User: What surface does this nanobody cover on its target, a DUF6894 domain-containing protein from Salinarimonas?

Target: MPVYYFHIRSERGVHPDTEGVRLADGEAVRREAIDRALVEMSEGAKHDEDRMRWMFDVRDDADRPVLSFPFADAIPAG

Starting nanobody: EVQLVESGGGLVQAGGSLRLSCAASGFTISSAIMTWYRQAPGKEREWVAAIIGEGFANYADSVKGRFTISRDNSKNTVYLQMNSLKPEDTAVYYCNVLRKISRYSYKRYWGQGTQVTVSS

Structure prediction before any mutation:
């Protein structure tokens, strides 16, 4: 399975993912982005930090862009 | 140690109902995003449902209106109520949590699964 890197971009800059994660395909990548965004926003809320404007810049192991995922897109319509 | 233990699977006729349980230990489910996945023989694992923070739930289109995810924080347990079951719902059902283990790292934990078999 390919390895993908989920870098975080925010107004504070870039927080690189140096570990990566093995995922089967693009559907799995998008699902992982949703899951991680929800975790990050939940962690932010515990510390009075609104992470709604953060995003993932997902890259493959050749540093090619795969997905640009704003955290707000993880929120279910309500 | 984080552990997830699924139970409640079994054999049921089409149109029937089952309730799956996922008992969690090593963390508190009220602060986590808990997810059900399923895997039918010869198929890729499929996302089914998730319950988020303050009780928001989200479902795959194939189960929406038939399945309900819920939790009981006092028992640290997540449930999947499955109604109007169809043969295509036959799969091993897995409970899952994604946890942030450091500022830079995540770990995904899986249960061992519980078999659901829906006969015609």
């Amino acid at each position: 399975m390919p390895v993908y890197y989920f870098h975080i971009r925010s107004e504070r800059g870039v927080h690189p993912d140096t570990e990566g994660v093995r995922l089967a395909d693009g559907e799995a990548v998008r699902r992982e982005a949703i899951d991680r965004a929800l975790v990050e926003m939940s962690e932010g809320a515990k510390h009075d930090e609104d992470r709604m404007r953060w995003m993932f810049d997902v890259r493959d192991d050749a540093d090619r862009p795969v997905l640009s995922f704003p955290f707000a897109d993880a929120i279910p319509a309500g | 140690e984080v552990q997830l233990v699924e139970s409640g699977g079994g054999l049921v006729q089409a149109g029937g109902s089952l309730r799956l349980s996922c008992a969690a230990s090593g963390f508190t489910i009220s602060s986590a995003i808990m997810t059900w996945y399923r895997q039918a023989p010869g198929k890729e694992r499929e996302w089914v449902a998730a319950i988020i923070g303050e009780g928001f739930a989200n479902y795959a289109d194939s189960v929406k209106g038939r399945f309900t995810i819920s939790r009981d924080n006092s028992k640290n347990t997540v449930y999947l109520q499955m109604n109007s079951l169809k043969p295509e719902d036959t799969a091993v059902y897995y409970c899952n949590v994604l946890r942030k283990i450091s500022r830079y790292s995540y770990k995904r934990y899986w249960g061992q699964g519980t078999q659901v078999t829906v006969s015609s």

Reply: Mainly a helical face, where the target's acidic Glu32, Asp35, Glu40 and Glu43 surround hydrophobic Leu38 and Val39. Numbering runs sequentially along each chain. All structures and binding outcomes here come from computation, not measurement.

User: Starting from that baseline, would p.Ser31Arg/p.Arg108Glu mature affinity?

Reply: No, predicted affinity erodes sharply, and no reliable pose emerges. Binder Ser31 only grazes target Ser42 and Lys46, while Arg108 forms salt bridges with target Glu32 and Asp35. Both replacements would bring like charges together, so either could be responsible.

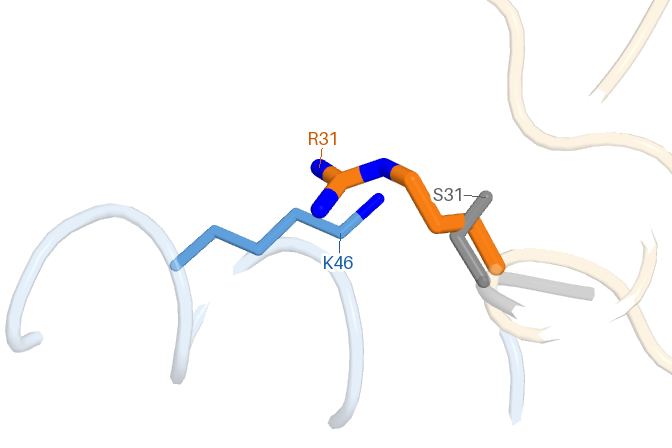
Here p.Ser31Arg is laid onto the earlier pose beside Lys46, with the old side chain gray, the new orange and target residues blue. Here and below, any dashes link polar atoms that lie close in one sampled model; the description keeps to bonds found in a majority of the models.

User: With p.Ser105His, is binding tightened or loosened?

Reply: Seemingly neither, in the model. Histidine trades serine's hydrogen bond to target Glu19 for packing against it, and binder Phe56 picks up target Ile75. The baseline stands.

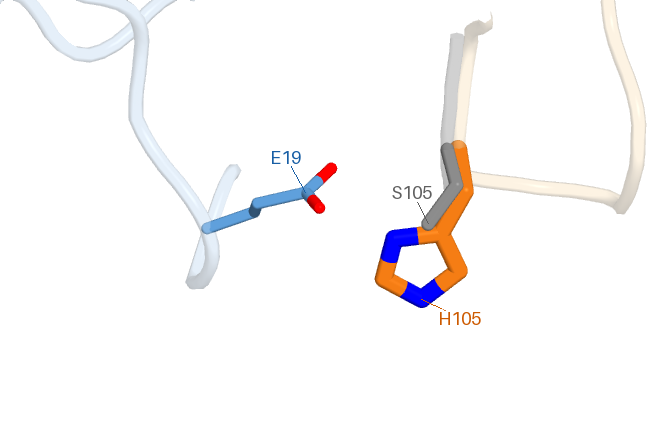
The replacement p.Ser105His is shown with target Glu19.

User: Does binding rise after p.Ile33Val/p.Arg103Leu?

Reply: No, it is predicted to stay flat. Valine keeps isoleucine's contact with target Leu38 and adds Val39. Binder Arg103 has no steady partner, and leucine only brushes target Glu40. Neither is kept.

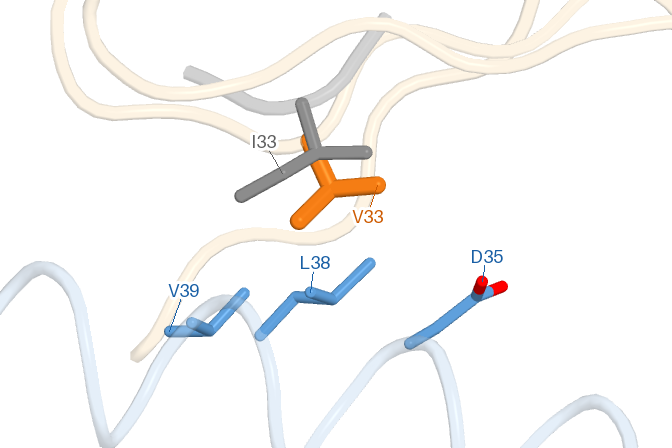
The replacement p.Ile33Val is shown with target Asp35, Leu38 and Val39.

User: Would p.Gly55Thr/p.Ala57Thr count as affinity-maturing?

Reply: Yes, predicted affinity improves, and both join the baseline. Neither position touches the target steadily, before or after. However, binder Ile52 gains target Val39 and Ser42, and Phe56 gains target Leu38, so the threonines may help by shaping CDR2.

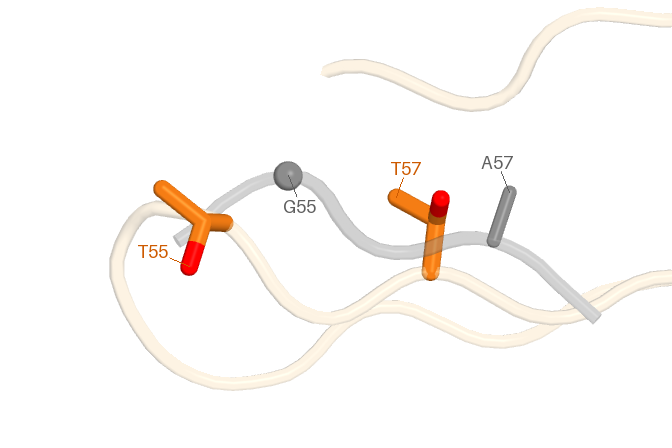
The pair p.Gly55Thr/p.Ala57Thr is shown, with no target residue close enough to draw.

User: Does p.Leu98Tyr/p.Arg108Gln tighten or loosen binding?

Reply: It loosens, by the look of the model, and the pose changes. Leucine's packing on target Asp35 and Arg36 gives way to tyrosine against Leu38, hydrogen-bonded to the Ile75 backbone. Neutral glutamine lies against target Gly78, without arginine's salt bridges.

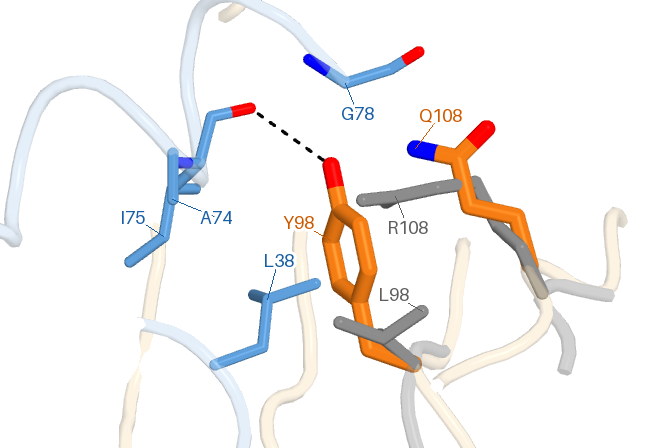
For p.Leu98Tyr/p.Arg108Gln, the old binder is laid onto the new pose near target Leu38, Ile75 and Gly78.

User: Determine whether binding rises after p.Thr57Ala/p.Arg108Lys.

Reply: No, predicted binding falls steeply, with no dependable pose. Lysine keeps the charge but may not span target Glu32 and Asp35 as arginine's broad guanidinium does. Undoing Thr57, which has no steady contact, could also contribute.

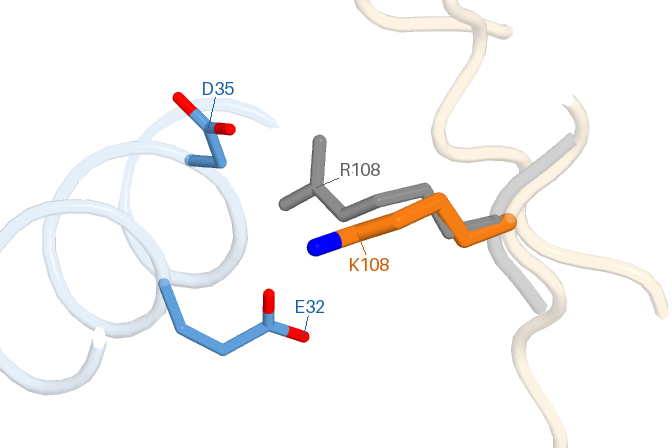
The replacement p.Arg108Lys is laid onto the earlier pose beside target Glu32 and Asp35.

User: Would p.Phe56His/p.Leu98Phe mature affinity?

Reply: No, computed affinity erodes badly. Binder Phe56 rests on target Leu38, Ile75 and Pro76, whereas the more polar histidine just skims Leu38. Phe98 adds target Glu32 and Val39 to leucine's contacts, but that does not rescue the pair.

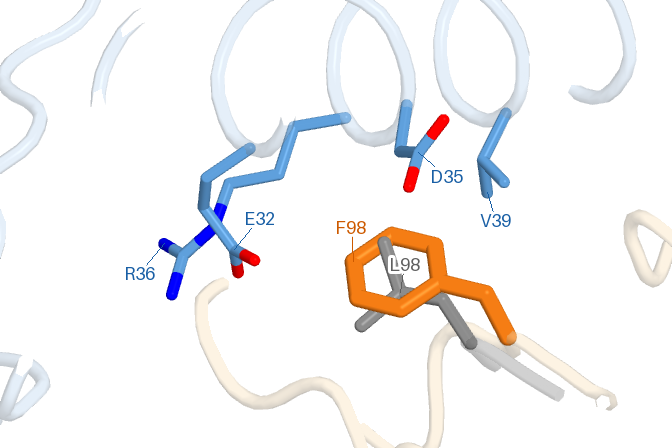
The replacement p.Leu98Phe is shown with target Glu32, Asp35, Arg36 and Val39.

User: With p.Leu98Gly alone, is binding tighter or looser?

Reply: Much looser in the prediction, which settles on no trustworthy pose. Glycine removes the side chain lying against target Asp35 and Arg36, probably leaving a gap and a floppier CDR3.

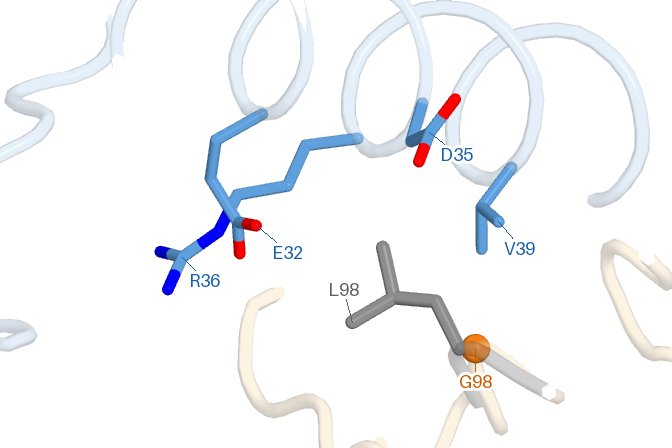
The replacement p.Leu98Gly is laid onto the earlier pose near target Asp35 and Arg36.

User: Does binding rise after p.Ser30Met/p.Arg108Lys?

Reply: No, it is expected to fall heavily, again without a reliable pose. Binder Ser30 hardly reaches target Lys46, whereas Arg108 holds salt bridges. Lysine is the likelier cause, being shared with an earlier loss, though it is not tested alone.

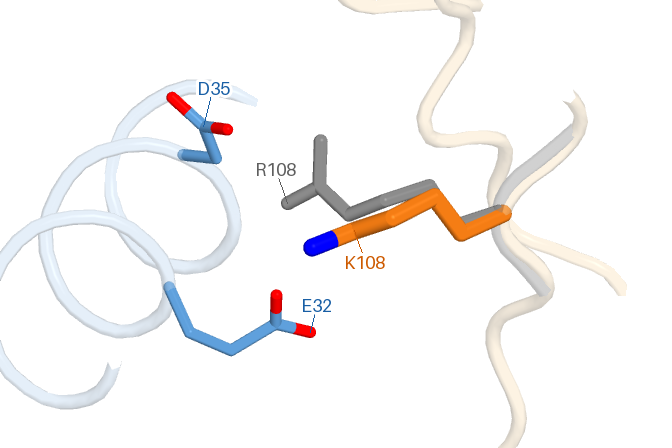
The replacement p.Arg108Lys is overlaid on the earlier pose with target Glu32 and Asp35.

User: Is p.Leu98Phe/p.Ser105Tyr an affinity-maturing change?

Reply: No, modelled affinity drops a long way. Phe98 again spreads onto target Glu32 and Val39, Tyr105 packs against target Glu19 without serine's hydrogen bond, and binder Lys100 loses its salt bridge to target Glu43. The ring at 98 may be too bulky.

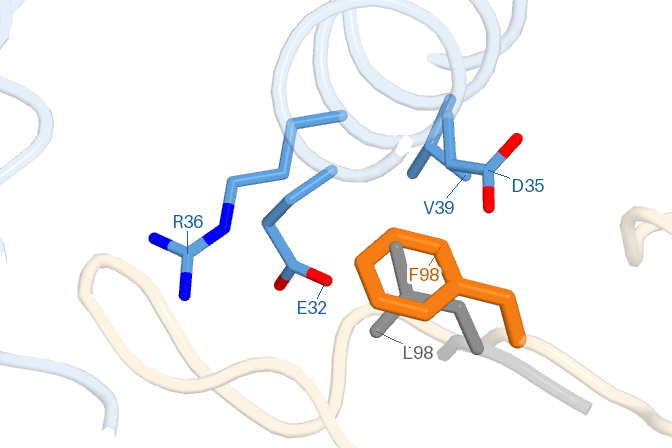
The replacement p.Leu98Phe appears among target Glu32, Asp35, Arg36 and Val39.

User: Is binding tightened or loosened by p.Tyr104His/p.Tyr106Gln?

Reply: Loosened, according to the model, and the pose shifts. Position 104 leaves target His15 and only grazes Arg53. Binder Tyr106 packs on target Arg36 and Glu40 and hydrogen-bonds to the latter; glutamine instead bonds to target Asp50 and lies against Met52 and Arg53. The lost ring may help hold CDR3 on the helix.

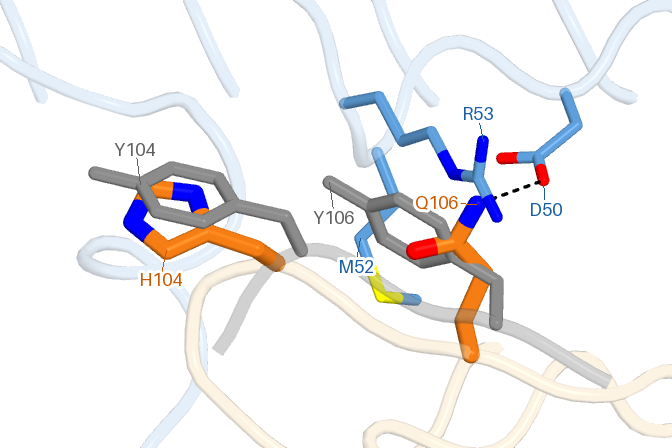
For p.Tyr104His/p.Tyr106Gln, the old binder is laid onto the new pose near target Asp50, Met52 and Arg53.

User: Determine whether binding rises after p.Ile33Phe/p.Arg103Trp.

Reply: No, predicted binding falls. Phenylalanine keeps isoleucine's contacts with target Asp35, Leu38 and Val39, while position 103 goes from brushing target Glu40 to brushing His15. Hydrogen bonds appear to target Lys46 and His15, but binder Lys100 loses Val39 and its Glu43 salt bridge, which may cost more.

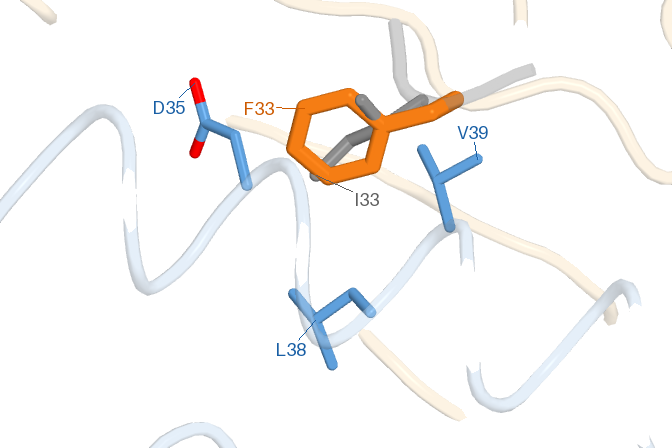
The replacement p.Ile33Phe is shown with target Asp35, Leu38 and Val39.

User: Would p.Ile33Val on its own mature affinity?

Reply: No, it erodes predicted affinity. The shorter side chain keeps target Asp35 and Val39 but loses Leu38. Its earlier neutral showing involves another baseline and a second replacement.

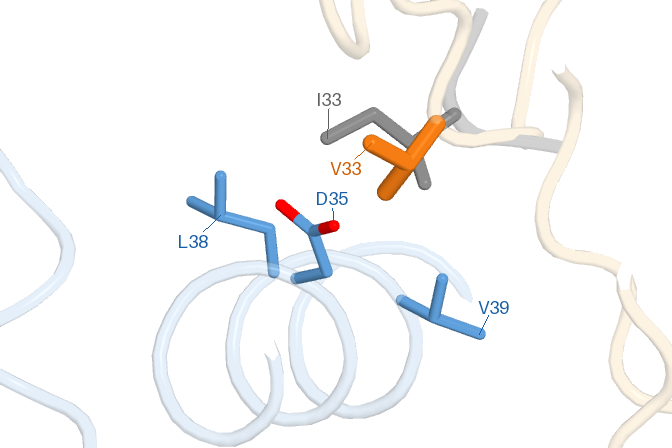
The lone p.Ile33Val is shown with target Asp35, Leu38 and Val39.

User: With p.Lys100Arg/p.Tyr104Gly, is binding tightened or loosened?

Reply: Apparently neither, as computed. Arginine keeps lysine's salt bridges to target Glu40 and Glu43, still near like-charged Arg51, but stops packing on Glu40. Glycine gives up tyrosine's packing on target His15, which binder Arg103 takes over. The baseline is unchanged.

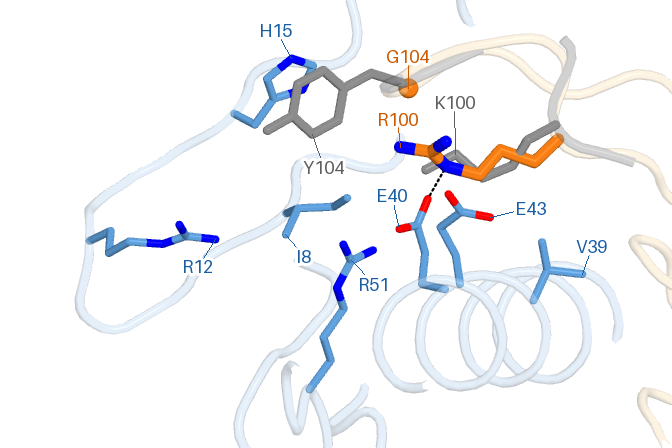
The pair p.Lys100Arg/p.Tyr104Gly is shown with target residues including His15, Glu40, Glu43 and Arg51.

User: Does binding rise after p.Ile33Leu?

Reply: Yes, predicted binding rises greatly, and Leu33 enters the baseline. It keeps target Asp35 but gives up Leu38 and Val39, while binder Leu98 gains Val39. These contacts do not explain so large a gain; leucine's different branching may simply fit better.

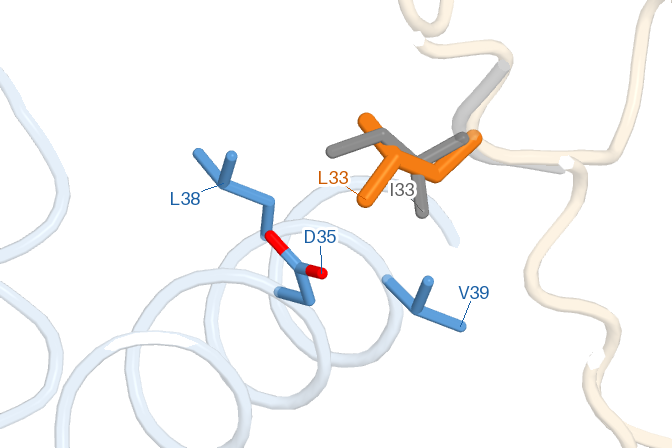
The replacement p.Ile33Leu is shown with target Asp35, Leu38 and Val39.

User: Would p.Ser31Asn/p.Tyr104Gly be considered affinity-maturing?

Reply: Yes, it matures predicted affinity, and both are carried forward. Where serine scarcely reaches target Lys46, asparagine packs against it and forms a hydrogen bond. Gly104 again cedes target His15 to binder Arg103. Neither replacement is tested alone, so the credit is shared.

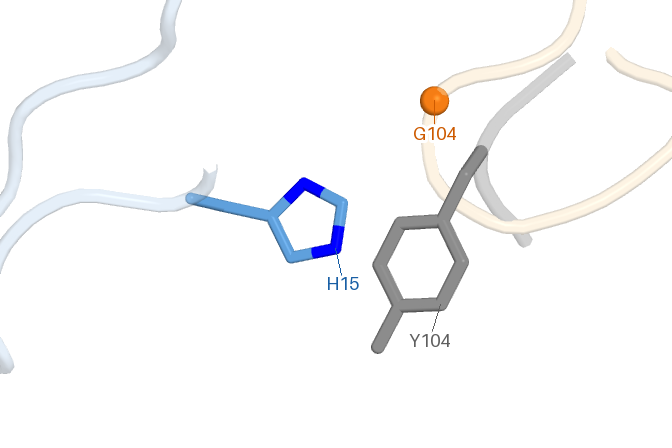
The replacement p.Tyr104Gly is shown with target His15.

User: Does p.Ile52Val/p.Lys100Arg tighten or loosen binding?

Reply: It loosens, going by the prediction. Binder Ile52 packs on target Leu38, Val39 and Ser42, but valine only skims Leu38 and Ser42. Arg100 keeps the salt bridges to target Glu40 and Glu43, so the thinner CDR2 packing is the likelier cause.

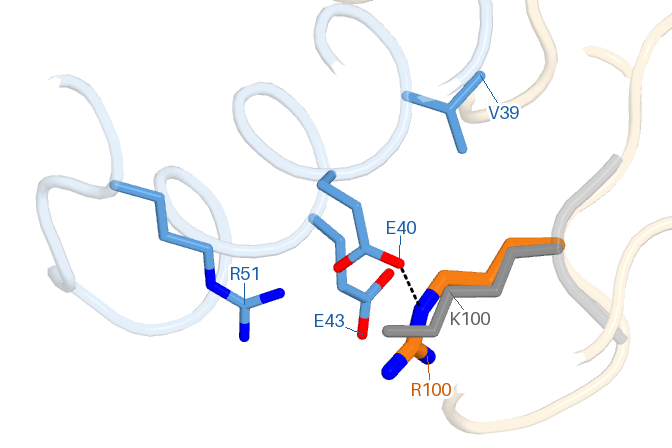
The replacement p.Lys100Arg is shown with target Val39, Glu40, Glu43 and Arg51.

User: Which design comes out best, and what does this target want?

Reply: The best carries p.Ser31Asn/p.Ile33Leu/p.Gly55Thr/p.Ala57Thr/p.Tyr104Gly. It is predicted to bind far better than the start, with a confidently modelled interface.

Final nanobody: EVQLVESGGGLVQAGGSLRLSCAASGFTISNALMTWYRQAPGKEREWVAAIIGETFTNYADSVKGRFTISRDNSKNTVYLQMNSLKPEDTAVYYCNVLRKISRGSYKRYWGQGTQVTVSS

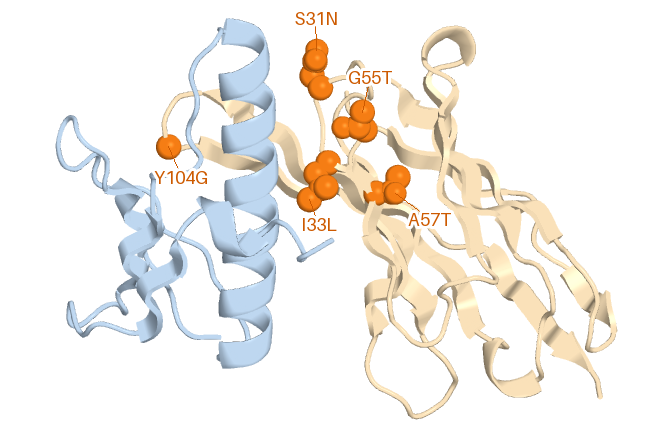
The final complex shows the target pale blue, the binder pale orange and the changed side chains as orange spheres.

The predictions favor positive charges facing the helix's acidic residues: binder Arg108 at target Glu32 and Asp35, and Lys100 at Glu40 and Glu43. Between them they favor leucines at binder positions 33 and 98, with Ile52 and Phe56 covering the hydrophobic patch around target Leu38. Polar contacts complete the site, with binder Tyr106 hydrogen-bonded to target Glu40, Asn31 to Lys46, Arg103 to His15 and Ser105 to Glu19. The threonine pair at binder positions 55 and 57 appears to help indirectly.

The predictions argue against glycine at binder position 98 and valine at 33. With less certainty, because these changes come in pairs, they also disfavor replacing Arg108 even with lysine, putting aromatic rings at 33 or 98, and trimming Ile52, Phe56 or Tyr106.